Shaping a nanobody against a Pseudomonas DUF3077 protein

The surface covered by this nanobody had two parts: a run of loops offering backbone groups, small polar side chains and arginines, and a helical stretch where charged residues gave way to methionines and an isoleucine. It belonged to a DUF3077 domain-containing protein from Pseudomonas. All structures and binding outcomes here were computed, not measured.

Target sequence: MSNQPPKDPNPDNVSIGSATFGEGATGSSTHRLFRVVPGHQYDYLLEQANVLMSCVYKLTREASLEPDDTLIVAAHYLSGMAKALIEDIAMAQMIAPLETQ

Starting nanobody: EVQLVESGGGLVQPGGSLRLSCTTSTSLSDIEVVGWYRQAPGKQRELVASIYSDGDTYYADSMKGRFTISRDNARNTVFLEMNNLTTEDTAVYYCNAVLYTSSGDGVLYWGQGTQVTVSS

The two are predicted to dock like this:
């Protein structure tokens, strides 16, 4: 199975680094622990988000069968990563198309 | 609702400098990320620079060394200092802000933009 990204990635379809996650010790909505690094192709980001959510699915199922706080904590961080990747793509796609004046 | 107002655009000669301002209606301490973007005629909007709530910065490769992003929390203002401008820097420059709700959702706000024109 090929895992290569598309041969001619669109340079305008990359992460922009607007999404962050991971609250600091104070629980503030700022000074987040992690951020999406700009410049990664959307297709690759979506592939990674899918992998992360697959992990979350397995962890939450295992936690429902046998409670384990560490599985829930892991699922929380992994879902935060996936959410941040998806949010960064969504925010980048909210850039309005050029309107010729 | 957060409002962003850009200013400082205008006409400048090649090699010149401009300083753009983005003033926010809410405290900068409540904003996780402020970014500057630009859109030239016929092109997609592209990231220029970002500044995070911890003061860390990011610059697109083509802007490194020429542009500086900074923040003044007392004035609720983020600046973009642009030096050694060329005609390829002609664009409308927009700022945006990302804030996170208590439930962890990112919310994006855009300004109206300010025109920068570099021509001789």
């Amino acid at each position: 199975m090929s895992n290569q990204p598309p041969k001619d990635p669109n340079p305008d379809n990359v992460s922009i680094g607007s999404a962050t996650f991971g609250e600091g010790a104070t629980g503030s909505s700022t000074h987040r622990l992690f951020r999406v690094v700009p410049g990664h192709q959307y297709d690759y980001l979506l592939e990674q988000a899918n992998v992360l959510m697959s992990c979350v699915y397995k962890l939450t199922r295992e936690a429902s069968l046998e409670p384990d706080d560490t599985l829930i904590v892991a699922a929380h961080y992994l879902s935060g990563m996936a959410k941040a990747l998806i949010e960064d793509i969504a925010m980048a796609q909210m850039i309005a198309p050029l309107e010729t004046q | 609702e957060v409002q962003l107002v850009e200013s400082g655009g205008g006409l400048v000669q090649p090699g010149g400098s401009l300083r753009l301002s983005c003033t926010t209606s809410t405290s900068l301490s409540d904003i996780e990320v402020v970014g500057w973007y630009r859109q030239a005629p016929g092109k997609q909007r592209e990231l220029v620079a970002s500044i995070y709530s911890d003061g860390d910065t990011y610059y697109a490769d083509s802007m490194k060394g020429r542009f500086t992003i900074s923040r003044d929390n007392a004035r609720n203002t983020v600046f973009l200092e642009m030096n050694n401008l060329t005609t390829e820097d002609t664009a409308v420059y927009y700022c945006n802000a990302v804030l996170y709700t208590s439930s962890g959702d990112g919310v994006l706000y855009w300004g109206q933009g300010t025109q920068v024109t570099v021509s001789s």

Numbering runs sequentially along each chain, following no antibody scheme. Each variant was compared with the parent sequence, meaning the best design up to that point.

Here is what aspartate 54 to threonine and valine 98 to isoleucine did to the binder: they left predicted affinity about the same. In CDR2, position 54 traded a salt bridge with target Arg35 for packing against target His31. In CDR3, the larger Ile98 kept target Met91 and also reached target Ser18. New packing may have offset the lost charge pair, and neither swap was kept.

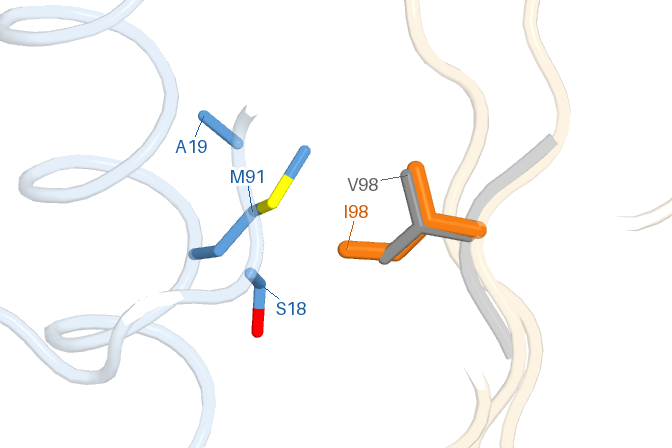
Valine 98 to isoleucine, with the old side chain gray, the new one orange, and target Ser18, Ala19 and Met91 blue. These views use one predicted model apiece and draw its polar contacts as dashes; the text follows the consensus of the predictions, so the two can differ.

Our model suggested that tyrosine 58 to aspartate, valine 98 to isoleucine and aspartate 105 to asparagine together severely hindered recognition. In the parent sequence, Tyr58 of CDR2 lay against target Pro38, Val98 met target Met91, and Asp105 of CDR3 paired with target Lys83. The variant could not be placed reliably, so no single swap could be blamed.

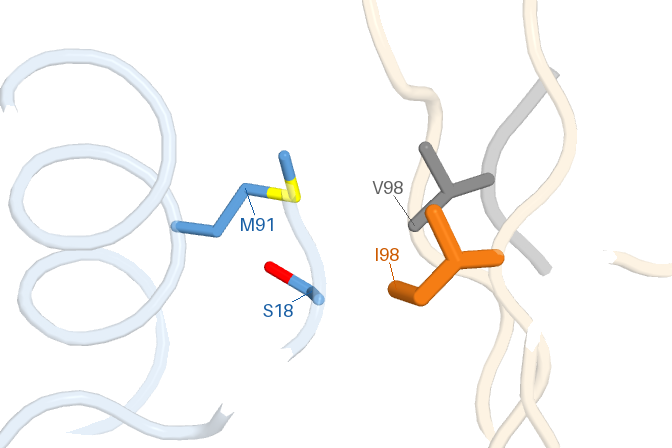
Valine 98 to isoleucine, beside target Ser18 and Met91.

When introduced into the binder, isoleucine 31 to leucine and tyrosine 52 to phenylalanine greatly impaired predicted binding. Ile31 in CDR1 had only grazed target Thr30, whereas Tyr52 in CDR2 had packed against target Thr20 and Arg35 and hydrogen-bonded to the Gly17 backbone. Losing the tyrosine hydroxyl was a plausible cause, but the swap was not isolated and no dependable complex emerged.

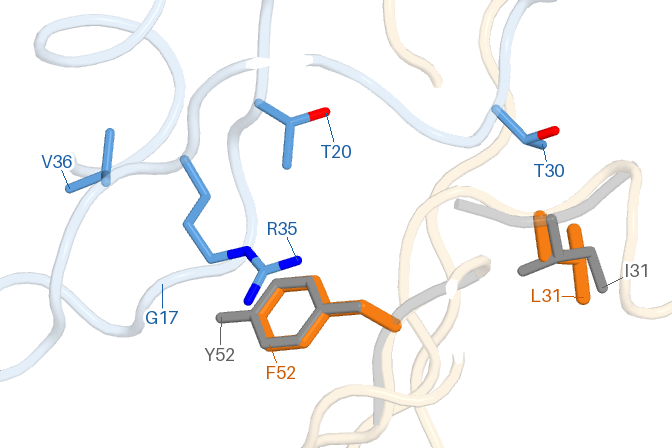
Tyrosine 52 to phenylalanine and isoleucine 31 to leucine, with target Gly17, Thr20, Thr30 and Arg35.

The binder was changed by swapping valine 98 to lysine. What followed for modelled binding was no net effect. Valine had rested on target Met91; lysine instead formed a salt bridge with target Glu87, packed against target Ser18 and hydrogen-bonded to its backbone. Binder Asp105 lost both its salt bridge to target Lys83 and its unfavorable closeness to Glu87. Gains and losses apparently balanced, and valine stayed.

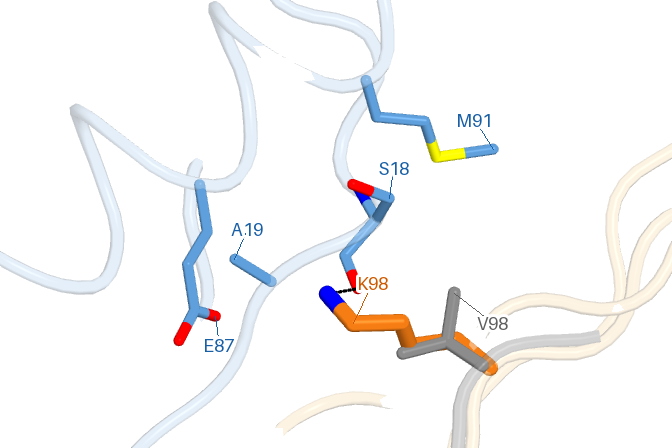
Valine 98 to lysine, among target Ser18, Ala19, Glu87 and Met91.

Swapping serine 50 to threonine kept predicted affinity essentially unchanged. This CDR2 serine had only brushed target Ile16, and threonine brushed Ile16 and Gly17, so the added methyl group seemed to find little to grip. A hydrogen bond to target Thr20 passed from binder Glu32 to Tyr100. The swap was not retained.

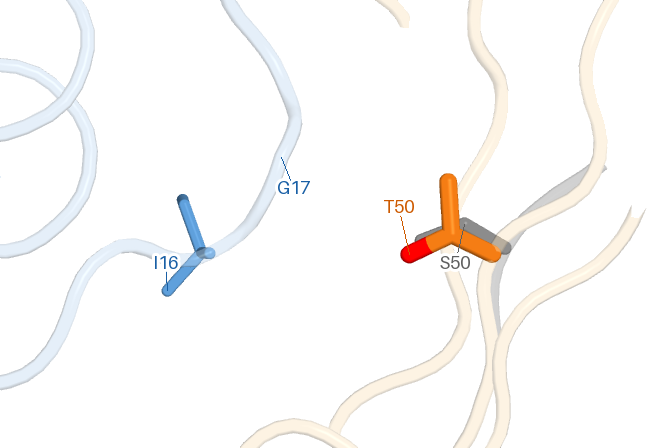
Serine 50 to threonine, near target Ile16 and Gly17.

The model suggested that valine 33 to leucine, serine 53 to tyrosine and tyrosine 58 to isoleucine enhanced recognition. In CDR1, Leu33 packed against target Ser18, which the shorter valine had scarcely reached. In CDR2, Tyr53 leaned on target His31, giving up serine's hydrogen bonds there and its packing on target Thr30, while Ile58 still covered target Pro38.

Elsewhere, binder Ser29 gained a hydrogen bond to target His31, and binder Glu32 and Gln44 reached the backbones of target Arg32 and Pro97, although Glu32 lost its bond to target Thr20. Better filling at position 33 may have helped, but the credit could not be divided. All three swaps entered the parent sequence.

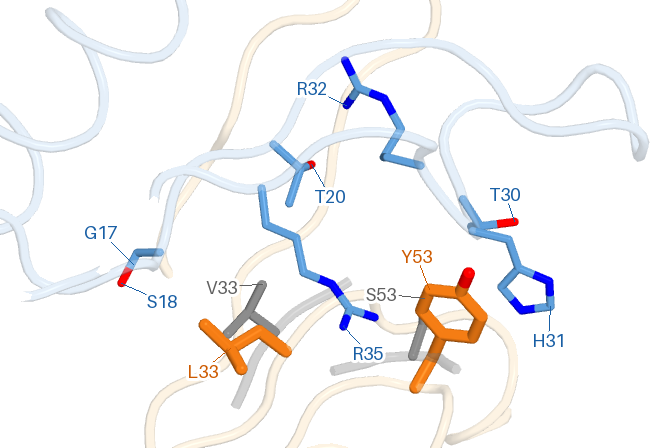
Serine 53 to tyrosine and valine 33 to leucine, with target Ser18, Thr30 and His31.

Introduced together, valine 98 to tryptophan and glycine 104 to tryptophan impaired predicted binding. Trp98 kept target Met91 and added contacts with Ser18 and Glu87. Trp104, also in CDR3, kept its backbone hydrogen bond to target Lys83 and packed against it too. However, binder Glu32 let go of target Arg32, and binder Gln44 lost its bond to target Pro97. The bulky rings may have gained local contact at the expense of the overall fit.

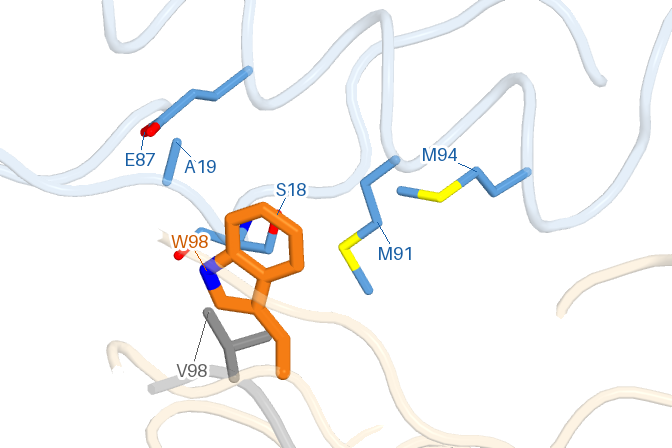
Valine 98 to tryptophan, among target Ser18, Glu87, Met91 and Met94.

The next variant changed serine 102 to glutamate. The computed result was no net change in binding. This CDR3 serine had no lasting partner, and glutamate hydrogen-bonded to target Ser28 only through its own backbone. The new charge apparently went unused, and serine remained.

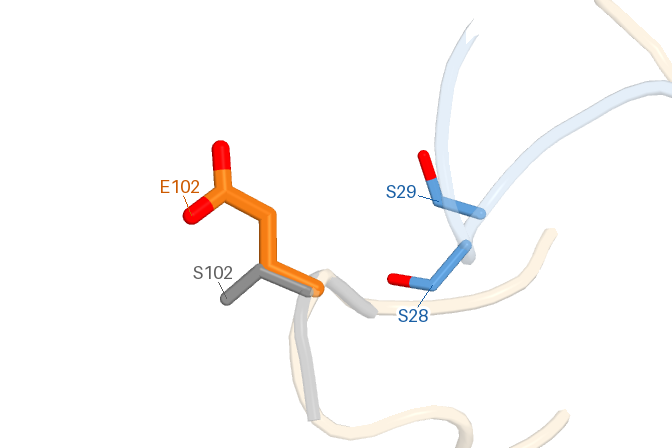
Serine 102 to glutamate, near target Ser28 and Ser29.

Here is what valine 34 to methionine, tyrosine 53 to serine and isoleucine 58 to threonine did: they sharply lowered predicted affinity. Val34 in CDR1 had made no consistent target contact, while Tyr53 and Ile58 had covered target His31 and Pro38. Methionine might have disturbed the nanobody's own packing, or polar threonine might have suited the proline poorly, but there was no trustworthy complex to settle the matter.

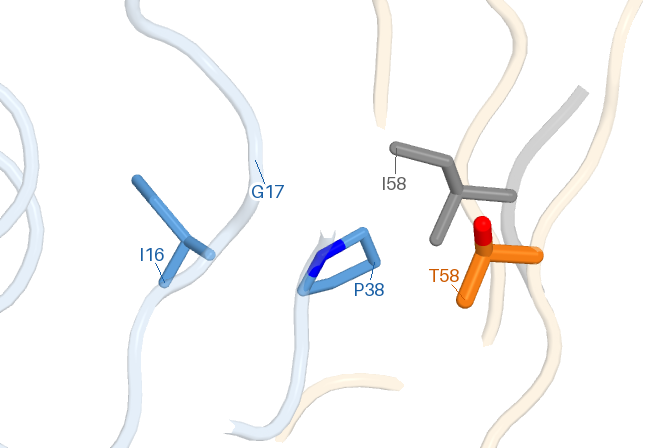
Isoleucine 58 to threonine, with target Ile16, Gly17 and Pro38.

Our model indicated that glutamate 32 to serine, aspartate 54 to tryptophan and tyrosine 100 to isoleucine strongly hindered recognition. Glu32 in CDR1 had hydrogen-bonded to the backbones of target His31 and Arg32, and Asp54 had paired with target Arg35. Tyr100 in CDR3 had hydrogen-bonded to target Thr20 and Ser29 and packed against Arg32. Polar anchors in all three CDRs were thus replaced at once, and no clear binding position remained.

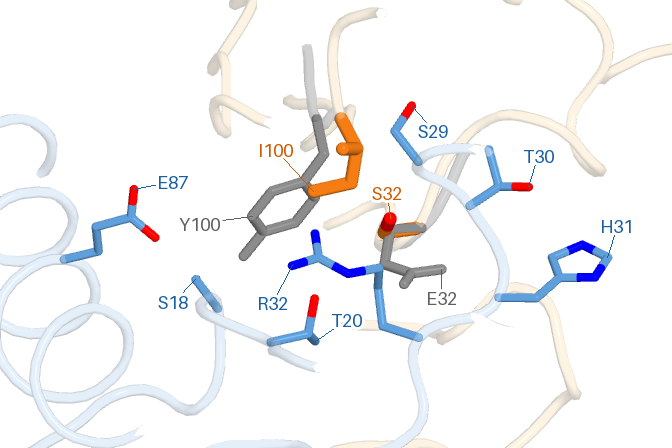
Tyrosine 100 to isoleucine and glutamate 32 to serine, with target Thr20, Ser29, His31 and Arg32.

When introduced alone, glycine 106 to lysine improved predicted binding. This CDR3 glycine had offered only a backbone hydrogen bond to target Glu87. Lysine packed along Glu87 and hydrogen-bonded to both the side chain and backbone of target Ser18. Its long chain and terminal amine probably suited the span between the target's helix and loop. Binder Tyr37 also gained packing on target Met91, although binder Asp105 lost its salt bridge to target Lys83. Lys106 joined the parent sequence.

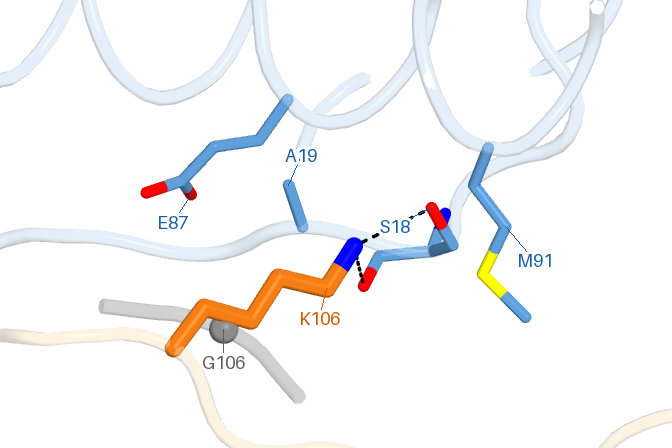
Glycine 106 to lysine, among target Ser18, Ala19, Glu87 and Met91.

The binder then received serine 29 to asparagine, tyrosine 53 to isoleucine and tyrosine 100 to glutamine. What followed was a large predicted impairment. Binder Ser29, in CDR1, and Tyr53 had both engaged target His31, while Tyr100 had linked target Thr20, Ser29 and Arg32. Glutamine can hydrogen-bond but lacks tyrosine's reach and flat ring, a possible cause that the uncertain structure could not confirm.

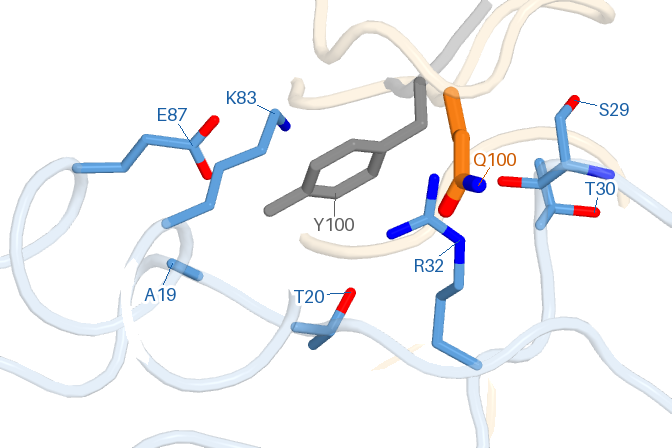
Tyrosine 100 to glutamine, near target Thr20, Ser29 and Arg32.

Swapping tyrosine 53 to arginine, aspartate 54 to valine and tyrosine 100 to histidine lowered expected affinity steeply. The new contacts could not be resolved. The first two swaps made CDR2 more positive where Asp54 had paired with target Arg35, and histidine may have been too short to copy Tyr100's bond to the target Thr20 backbone. Either could have contributed.

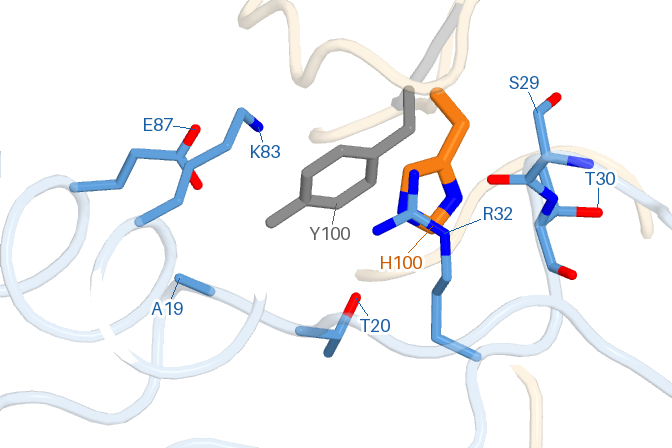
Tyrosine 100 to histidine, beside target Thr20, Ser29 and Arg32.

The model suggested that isoleucine 58 to valine hardly affected recognition. Isoleucine had touched target Gly17 and Pro38, and the smaller valine kept only Pro38, implying that the glycine contact mattered little. Isoleucine stayed in the parent sequence.

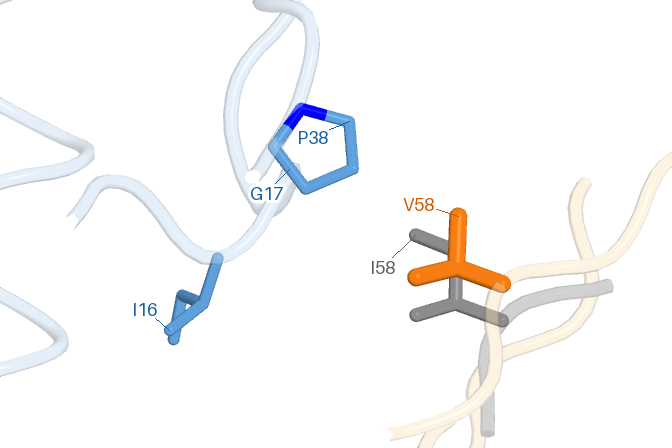
Isoleucine 58 to valine, with target Ile16, Gly17 and Pro38.

When introduced as a pair, tyrosine 53 to serine and aspartate 54 to threonine improved modelled binding. The restored Ser53 recovered its hydrogen bonds with target His31 and its packing on Thr30. Thr54 gave up the salt bridge to target Arg35 and took over the packing on His31 that tyrosine had supplied. Binder Tyr52 and Trp110 also gained packing on target Thr20 and Met94, respectively.

The pair seemed to give His31 both polar and nonpolar partners. Each swap had appeared earlier in a combination that brought no gain, so context probably mattered. Both were carried forward.

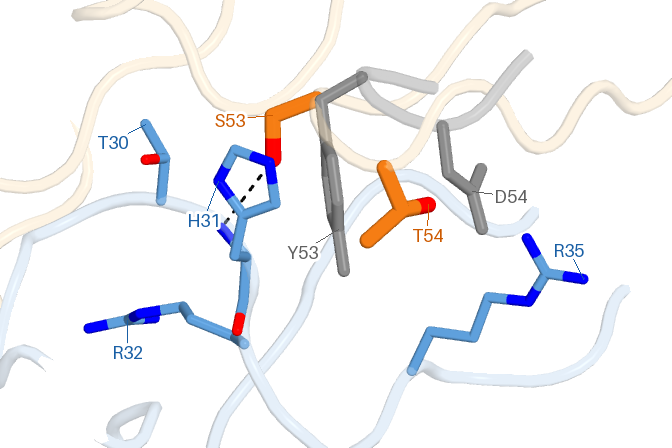
Tyrosine 53 to serine and aspartate 54 to threonine, with target Thr30, His31, Arg32 and Arg35.

The binder was changed by swapping tyrosine 100 to leucine. Predicted binding fell drastically, leaving no credible arrangement on the target. Leucine had neither a hydroxyl for the target Thr20 backbone nor an aromatic face for target Arg32. This lone swap suggested that hydrophobic bulk was not enough here, consistent with the variants carrying isoleucine, glutamine or histidine.

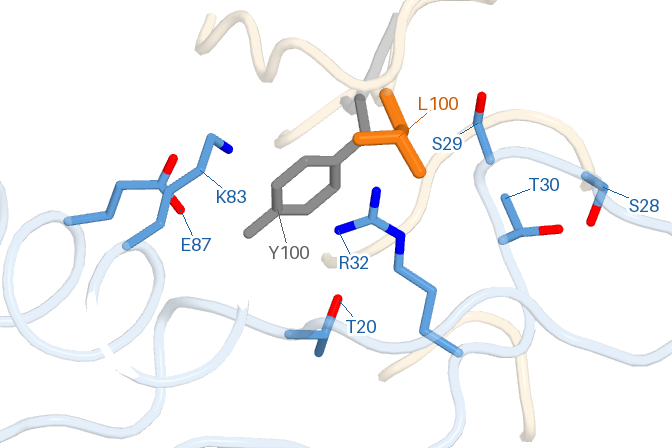
Tyrosine 100 to leucine, near target Thr20, Ser29 and Arg32.

Here is what asparagine 96 to isoleucine did: it greatly lowered predicted affinity. Asn96, at the base of CDR3, had only skimmed target Met91, yet the variant could not be positioned with confidence. The contacts did not explain this, though the asparagine may have supported the shape of the loop.

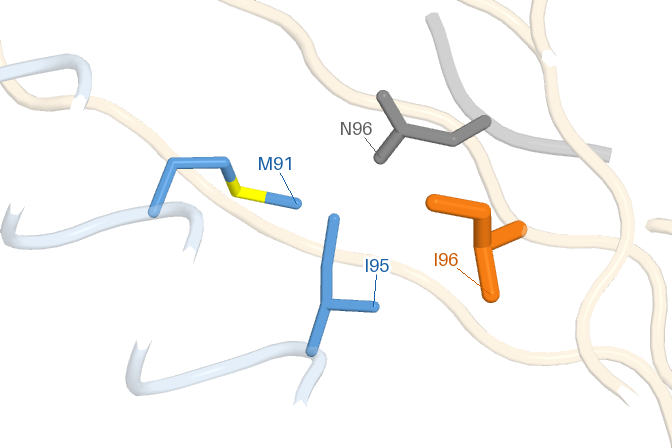
Asparagine 96 to isoleucine, beside target Met91 and Ile95.

Our model suggested that aspartate 56 to serine, serine 102 to tyrosine and lysine 106 to histidine badly hindered recognition. Asp56 in CDR2 had supplied the remaining salt bridge to target Arg35, Ser102 had grazed target Ser29, and Lys106 had spanned target Ser18 and Glu87. Losing the charge pair or lysine's reach was a reasonable explanation, but no reliable structure distinguished them.

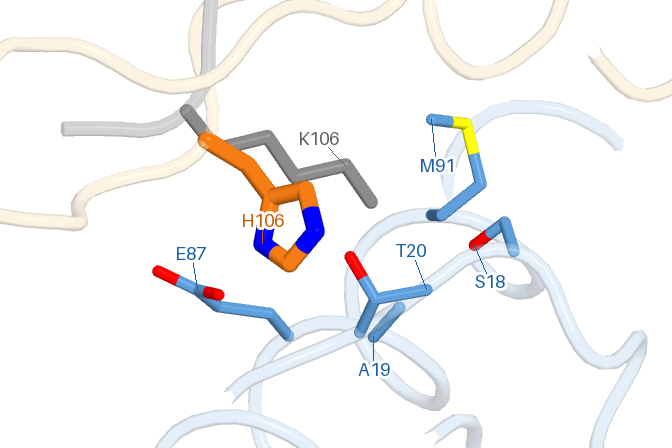
Lysine 106 to histidine, among target Ser18, Ala19, Glu87 and Met91.

The best design overall carried valine 33 to leucine, aspartate 54 to threonine, tyrosine 58 to isoleucine and glycine 106 to lysine. It was predicted to bind far better than the start, with moderate confidence in its interface.

Final sequence: EVQLVESGGGLVQPGGSLRLSCTTSTSLSDIELVGWYRQAPGKQRELVASIYSTGDTIYADSMKGRFTISRDNARNTVFLEMNNLTTEDTAVYYCNAVLYTSSGDKVLYWGQGTQVTVSS

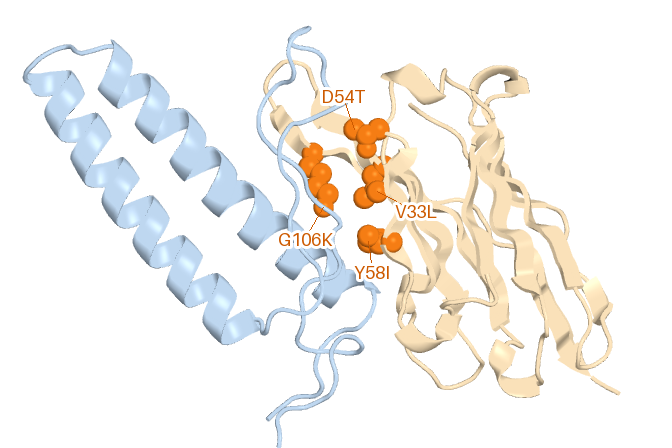
The whole final complex, with the target pale blue, the binder pale orange and side chains that differ from the start as orange spheres.

Against the target's loops, the predictions favored a binder combining close packing with hydrogen bonds to exposed backbone. Tyrosine at binder position 100 was the clearest preference, while the case for Glu32, Tyr52 and an acidic Asp56 facing target Arg35 rested on combined swaps. Leucine at 33, serine with threonine at 53 and 54, and a nonpolar side chain at 58 over target Pro38 completed this side.

Along the helix, the predictions favored lysine at binder position 106, reaching from target Glu87 to Ser18. Binder Tyr37, Leu108 and Trp110 covered the hydrophobic patch of target Met91, Met94 and Ile95, though they were never varied. The changes to avoid, by these predictions, were replacing Tyr100, putting isoleucine at 96, placing tryptophans at both 98 and 104, and stripping several polar anchors at once.